# A minibinder against a Pseudomonas DUF4365 domain-containing protein

The binder covers one face of the target's N-terminal helix, together with the neighbouring strands and a few loop residues. The target is a DUF4365 domain-containing protein from Pseudomonas, and the 93-residue minibinder meets it mainly through its second and third helices. All structures and binding outcomes here are computed, not measured.

Target sequence: MSDVTGARGEFSVGFSMMRDVNGKPLFFVRHLGEKANLLDFMVNLLDGDEQETGEFFMIQVKSTKAAKSTGSIPARFKAAEVSAAHSRKVPVYLVAVDDAPGRNREILFIAIDKNRHAGVSLVPRLHDLNCDVTLESLRDEVRAHHASKLDNFVSKFGVDK

Starting binder sequence: SREEFREAIEEAKERLAEMFKKKRGWEAFAARMVINLLDALLDDDDDDDDDDEVEEFIELLEEYLDEYPELIKELIKIVKNVLKENRRRRRRR

Co-folded model of the target and the binder:
Amino acid sequence: MSDVTGARGEFSVGFSMMRDVNGKPLFFVRHLGEKANLLDFMVNLLDGDEQETGEFFMIQVKSTKAAKSTGSIPARFKAAEVSAAHSRKVPVYLVAVDDAPGRNREILFIAIDKNRHAGVSLVPRLHDLNCDVTLESLRDEVRAHHASKLDNFVSKFGVDK
Amino acid sequence: SREEFREAIEEAKERLAEMFKKKRGWEAFAARMVINLLDALLDDDDDDDDDDEVEEFIELLEEYLDEYPELIKELIKIVKNVLKENRRRRRRR
Repeated sequence: MSDVTGARGEFSVGFSMMRDVNGKPLFFVRHLGEKANLLDFMVNLLDGDEQETGEFFMIQVKSTKAAKSTGSIPARFKAAEVSAAHSRKVPVYLVAVDDAPGRNREILFIAIDKNRHAGVSLVPRLHDLNCDVTLESLRDEVRAHHASKLDNFVSKFGVDK
Repeated sequence: SREEFREAIEEAKERLAEMFKKKRGWEAFAARMVINLLDALLDDDDDDDDDDEVEEFIELLEEYLDEYPELIKELIKIVKNVLKENRRRRRRR
């Protein structure tokens, strides 16, 4: 029943992430397909010539039409999925799309970094992928993670509430 | 019939795959997302809201028409054909 809401959410996230920021796109998004795992997208960073650098992160997209206009957005990411995210060597984020009728679509996210141990049921309206500054900060922290060569991912977007 | 609707969706998916098989980047992503929509329509057991869900997706695509007019027009055209076939499937004799 909600598969179309999910498809709308994923489409919205892809369009948002691949937009030009200061004249050039920052990311290239690939859909991973349902049979691979619980993560929806692999997102590669682009260099100044719009070539994939091999630096990437992964996201899960949750979309809802039932969110209230204020407060956090429902988005479930189970504790087992948090544990699975920690076993990866790349950053993982949970994206929550507010697709409620009658208002502009917001695309919010948090990181599933090493400091989060519990599952997620709500995503706060703190970090919006539609914000250019936020998108640049996301690009920069993913780049820094790959440059560090460390397995443990720590994020500016990982505040547990 | 249900089988005719399924055939129309499969034809639309094949057309999308063929039209965009050599595309990379934005066009390939968008075509993949429309294919996912079409698959979602096949998995939905509730036929009553299929038209509304397809119209909602068309409305989403229309938000990007100014930015990517040629791509979005082609995607809308394909999705509208599926809507037409779904309405034909549901028509009474």

Each step mutates the incumbent, the best binder so far.

## The start of the target helix

Step 1 is Glu53Asp, in binder helix 3, where the glutamate rests against target Val4. The prediction places it about level with the starting design, which stays the incumbent. Aspartate also reaches Val4, so the extra length of glutamate seems to matter little.

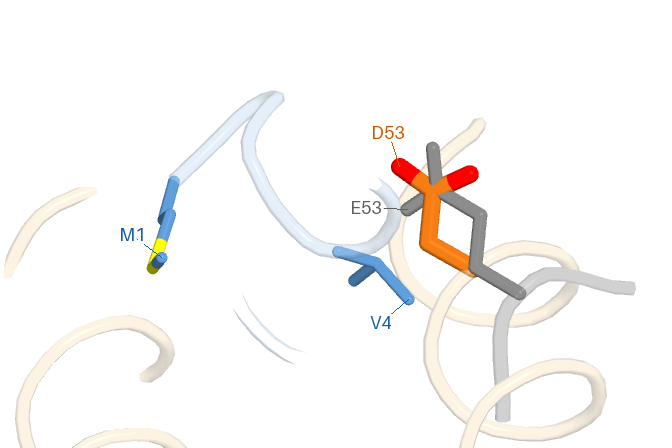
Glu53Asp beside target Met1 and Val4, with the old side chain gray, the new one orange and target residues blue. Here and below, any dashes link polar atoms that lie close in one sampled model; the description keeps to bonds found in a majority of the models.

Step 2, Leu37Tyr, replaces a helix 2 leucine that also touches target Val4. Compared with the incumbent, it is predicted to enhance affinity, and it is carried forward. Tyrosine keeps Val4 and adds target Ala7. The broader ring probably covers these small side chains more fully.

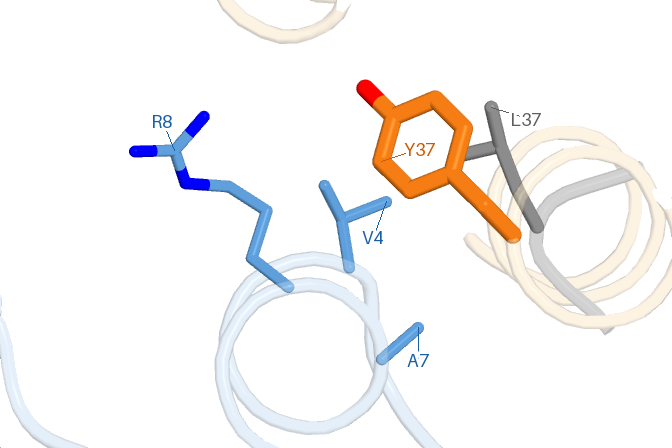
Leu37Tyr with target Val4, Ala7 and Arg8.

## The central patch and the helix behind it

Step 3 is Met33Phe, in helix 2, where methionine lies among target Glu10, Phe11, His31 and Phe41. The mutation shifts predicted binding very unfavorably and is dropped. The phenylalanine variant cannot be placed reliably on the target, so there are no contacts to read. A rigid ring may be too bulky for this space.

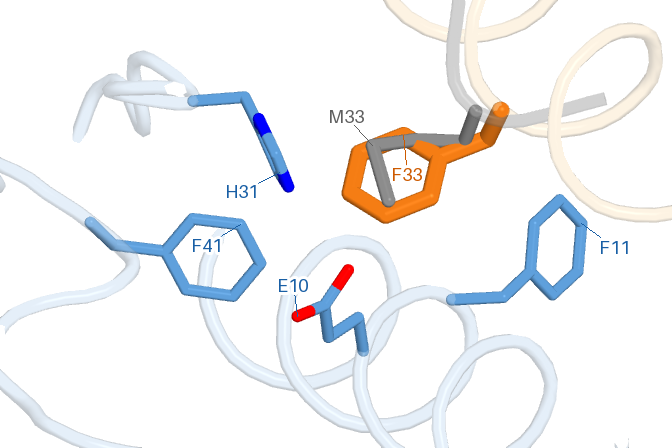
Met33Phe with target Glu10, Phe11, His31 and Phe41.

Step 4, Leu75Ile, alters a helix 4 residue that has no lasting contact with the target. It likely favors complex formation, by the prediction, and joins the incumbent. Isoleucine stays out of the interface too. Elsewhere, binder Met33 gains target Phe15 and binder Glu56 loses a backbone hydrogen bond to target Arg8. The binder may repack internally, but the contacts do not settle the cause.

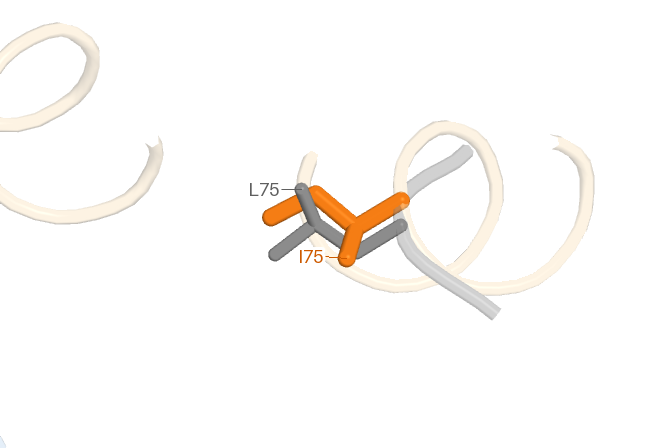
Leu75Ile, with no target residue near enough to draw.

## The target strand

Step 5 is Phe29Gln, in helix 2. The phenylalanine sits against target Gly14, Phe15, Met18, Val29 and Phe41. The computed ranking puts the mutant above the incumbent, and it is kept. Glutamine lies along target Phe28 and Arg30 and hydrogen bonds to the backbone of His31, while binder Met33 takes over target Gly14 and Met18. The likely benefit is a polar anchor on the strand, with the hydrophobic patch still largely covered.

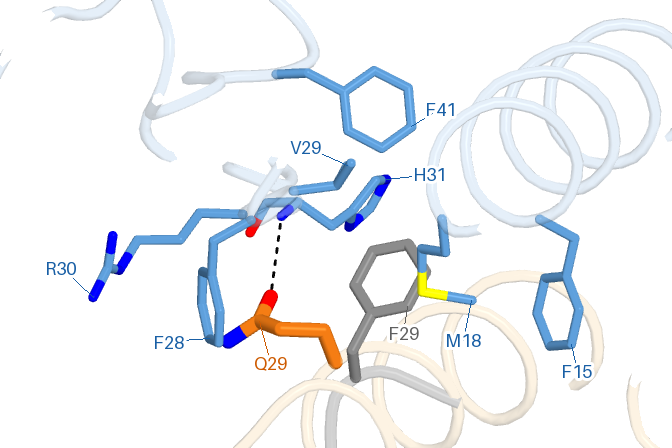
Phe29Gln with target Phe15, Met18, Phe28 through His31, and Phe41.

Step 6, Gln29Ile, replaces that glutamine and its amide link to target His31. It is predicted to reduce affinity, so glutamine stays. Isoleucine still touches target Phe28 and Arg30, but its side chain cannot hydrogen bond, and binder Arg32 also loses its bond to the His31 backbone. Packing alone appears to be an incomplete substitute here.

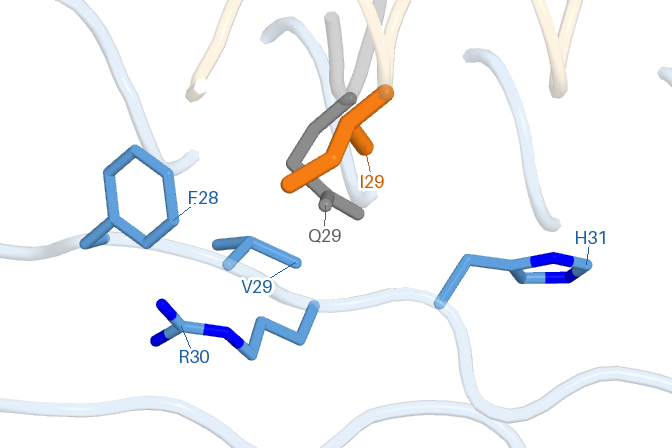
Gln29Ile with target Phe28, Val29, Arg30 and His31.

## Along the target helix

Step 7 is Leu60Tyr, in helix 3, where leucine contacts target Arg8 and Phe11. Placed in the incumbent, it sharply weakens modelled binding and is set aside. Tyrosine keeps both contacts, reaches target Arg105, and hydrogen bonds to Ser12 and the backbone of Arg8. However, binder Tyr64 loses its bond to the Ser12 backbone, and binder Met33 and Tyr68 leave target Met18. The larger residue may gain its contacts by unseating others.

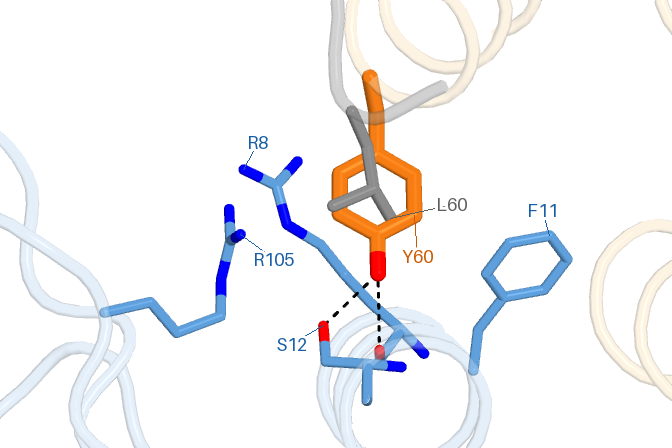
Leu60Tyr with target Arg8, Phe11, Ser12 and Arg105.

Step 8 is Ala40Asn/Phe57Ile. The alanine, in helix 2, touches target Val4, and the phenylalanine, in helix 3, touches target Phe11. The pair is expected to disfavor complex formation strongly and is not kept. Asn40 meets target Ser2 instead of Val4, while Ile57 stays on Phe11. Crowding at position 40 or loss of the aromatic ring could be responsible, and the two cannot be separated.

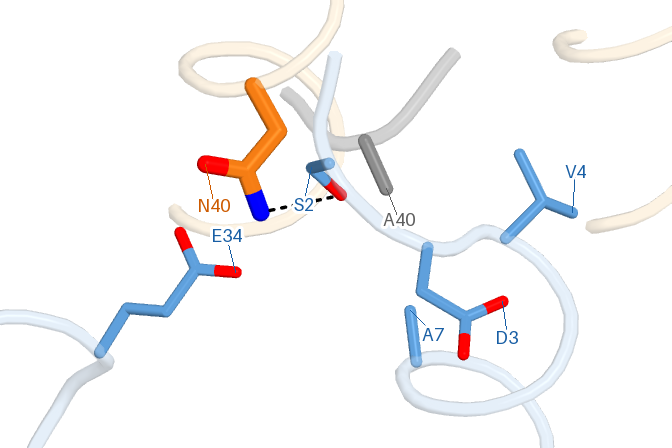
Ala40Asn with target Ser2, Asp3, Val4, Ala7 and Glu34.

Step 9, Met33Glu, changes a methionine now surrounded by target Phe11, Gly14, Phe15, Met18, His31 and Phe41. The prediction places it far below the incumbent, which stands. Glutamate hydrogen bonds to His31 and still touches Phe11, but gives up the rest. Burying a carboxylate on this mostly nonpolar surface probably costs more than the bond returns.

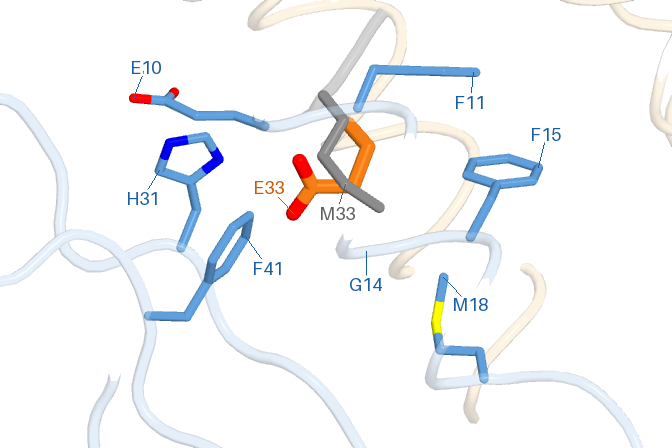
Met33Glu with target Phe11, Gly14, Phe15, Met18, His31 and Phe41.

## The rim of the interface

Step 10 is Gly25Val/Gln29Met. The loop glycine only grazes target Phe28, and the glutamine holds target Phe28, Arg30 and the His31 backbone. Together the mutations are predicted to reduce affinity greatly, and both are dropped. Val25 settles against Phe28, and Met29 touches Arg30 and His31 without the hydrogen bond. That loss echoes step 6, though valine might also strain the loop.

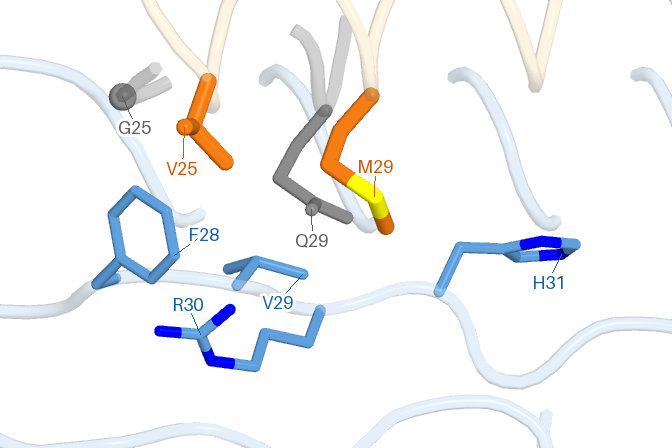
Gly25Val/Gln29Met with target Phe28, Val29, Arg30 and His31.

Step 11, Tyr68Ile, replaces a loop tyrosine that covers target Phe15 and Met18 and hydrogen bonds to the backbones of Phe15 and Arg19. Computed binding shifts very unfavorably, and tyrosine is retained. Isoleucine keeps only the packing against Phe15, which suggests that the ring's reach and its hydroxyl suit this end of the target helix.

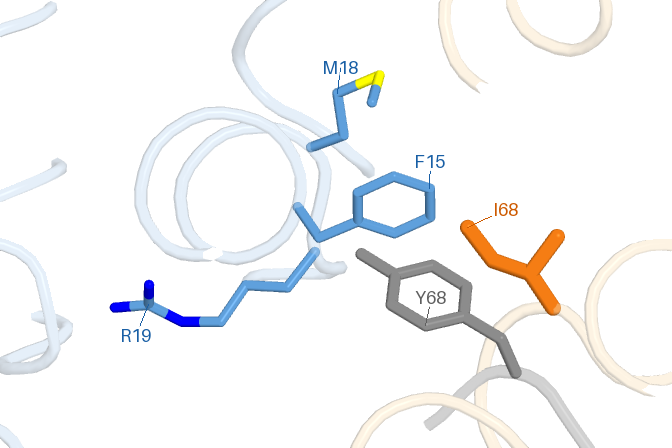
Tyr68Ile with target Phe15, Met18 and Arg19.

Step 12 is Glu63Ala, in helix 3, where glutamate forms a salt bridge with target Arg105. The prediction is that it heavily disfavors complex formation, so the incumbent is unchanged. Alanine makes no lasting target contact, and binder Met33 and Tyr68 slip off target Met18. The missing charge pair is the simplest explanation.

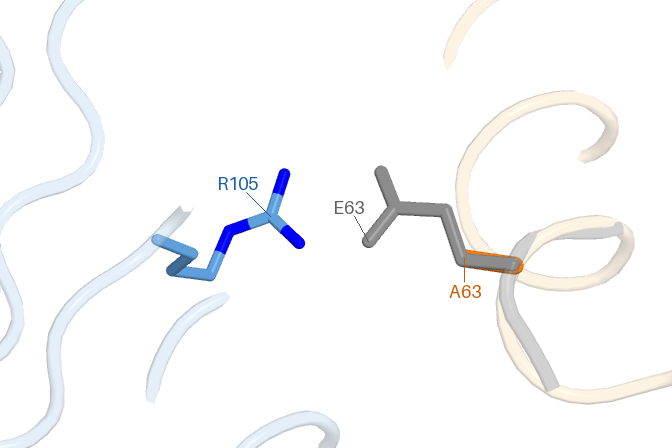
Ala replacing Glu in Glu63Ala, beside target Arg105.

Step 13, Ala40His, returns to the alanine against target Val4. It ranks far below the incumbent in predicted binding and is discarded. Histidine touches target Ser2, Asp3, Val4 and Ala7 and hydrogen bonds to target Glu34. Yet binder Asn36 loses its bond to target Glu10, and binder Tyr64 its bond to the Ser12 backbone, just as in step 8. A larger residue here may lever the binder out of position.

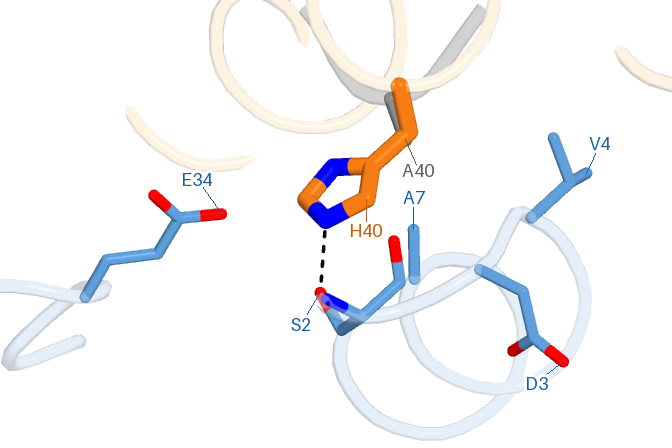
Ala40His with target Ser2, Asp3, Val4, Ala7 and Glu34.

## Around target Phe15 and Met18

Step 14 is Ala30Ile, in helix 2, where alanine touches target Phe15. It is predicted to roughly preserve affinity, and the incumbent keeps alanine. Isoleucine adds target Met18, but binder Met33 loses that contact, and binder Tyr64 and Tyr68 lose hydrogen bonding to the backbones of target Ser12 and Phe15, respectively. Gains and losses plausibly cancel.

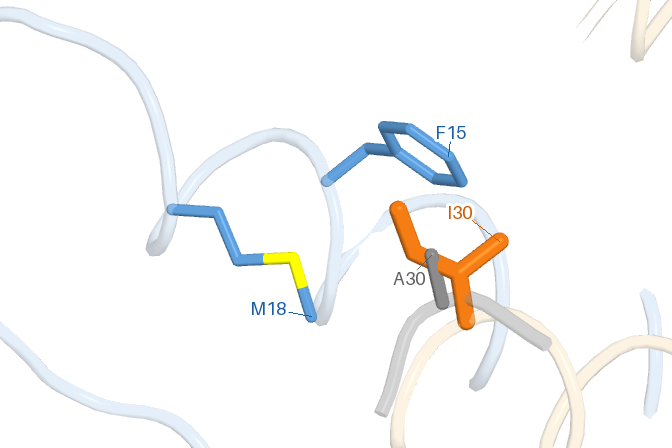
Ala30Ile with target Phe15 and Met18.

Step 15 is Trp26Asn/Met33Leu, both in helix 2. The tryptophan leans on target Met18, and the methionine fills the patch bounded by target Phe11, Phe15, Met18, His31 and Phe41. The pair shifts modelled binding favorably and becomes the incumbent. Asn26 keeps Met18, adds target Phe28, and hydrogen bonds to the backbones of target Phe27 and Val29. Leu33 covers nearly the same patch as methionine, trading Met18 for target Glu10. Binder Tyr37 and Tyr64 also gain hydrogen bonds to target Arg8 and Ser16, respectively. Firmer attachment to the strand is a plausible reason, but neither mutation is tested alone.

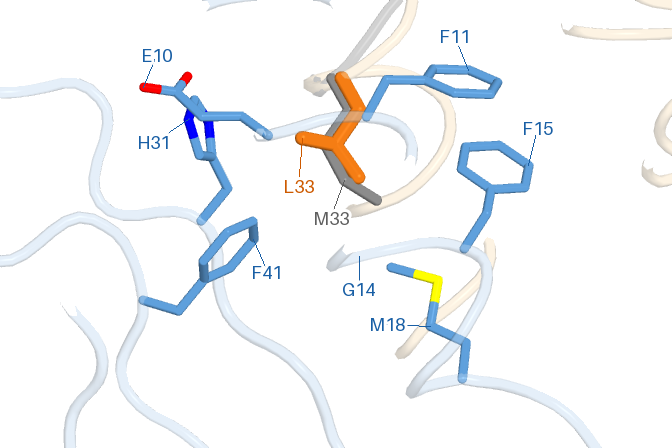
Met33Leu with target Glu10, Phe11, Gly14, Phe15, His31 and Phe41.

## The whole interface

The best design overall is Trp26Asn/Phe29Gln/Met33Leu/Leu37Tyr/Leu75Ile. It is predicted to bind far better than the start, and its interface is modelled with confidence.

Final binder sequence: SREEFREAIEEAKERLAEMFKKKRGNEAQAARLVINYLDALLDDDDDDDDDDEVEEFIELLEEYLDEYPELIKEIIKIVKNVLKENRRRRRRR

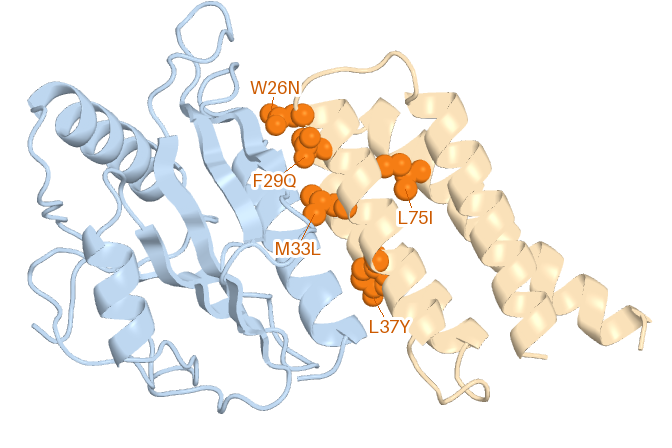
The final complex, with the target pale blue, the binder pale orange and side chains that differ from the start as orange spheres.

The predictions favor a nonpolar center over target Phe11 and Phe15. Binder position 33 suits leucine or methionine, while phenylalanine and glutamate fare badly. Binder Phe57, Leu60, Leu61 and Tyr64 surround Phe11, and position 30 accepts alanine or isoleucine against Phe15.

Along the target strand, they favor amide side chains that hydrogen bond to the backbone: binder Gln29 and, less certainly, Asn26. At the rim they favor binder Tyr37 over target Val4 and Ala7, Tyr68 at the far end of the target helix, and Glu63 opposite target Arg105. Away from the interface, isoleucine is preferred to leucine at binder position 75.

They argue against a hydrophobic residue at binder position 29, against enlarging Ala40 or Leu60, and against giving up the polar contacts of Glu63 or Tyr68. Extra contacts from a bulky side chain appear to be a poor trade when they disturb hydrogen bonds elsewhere.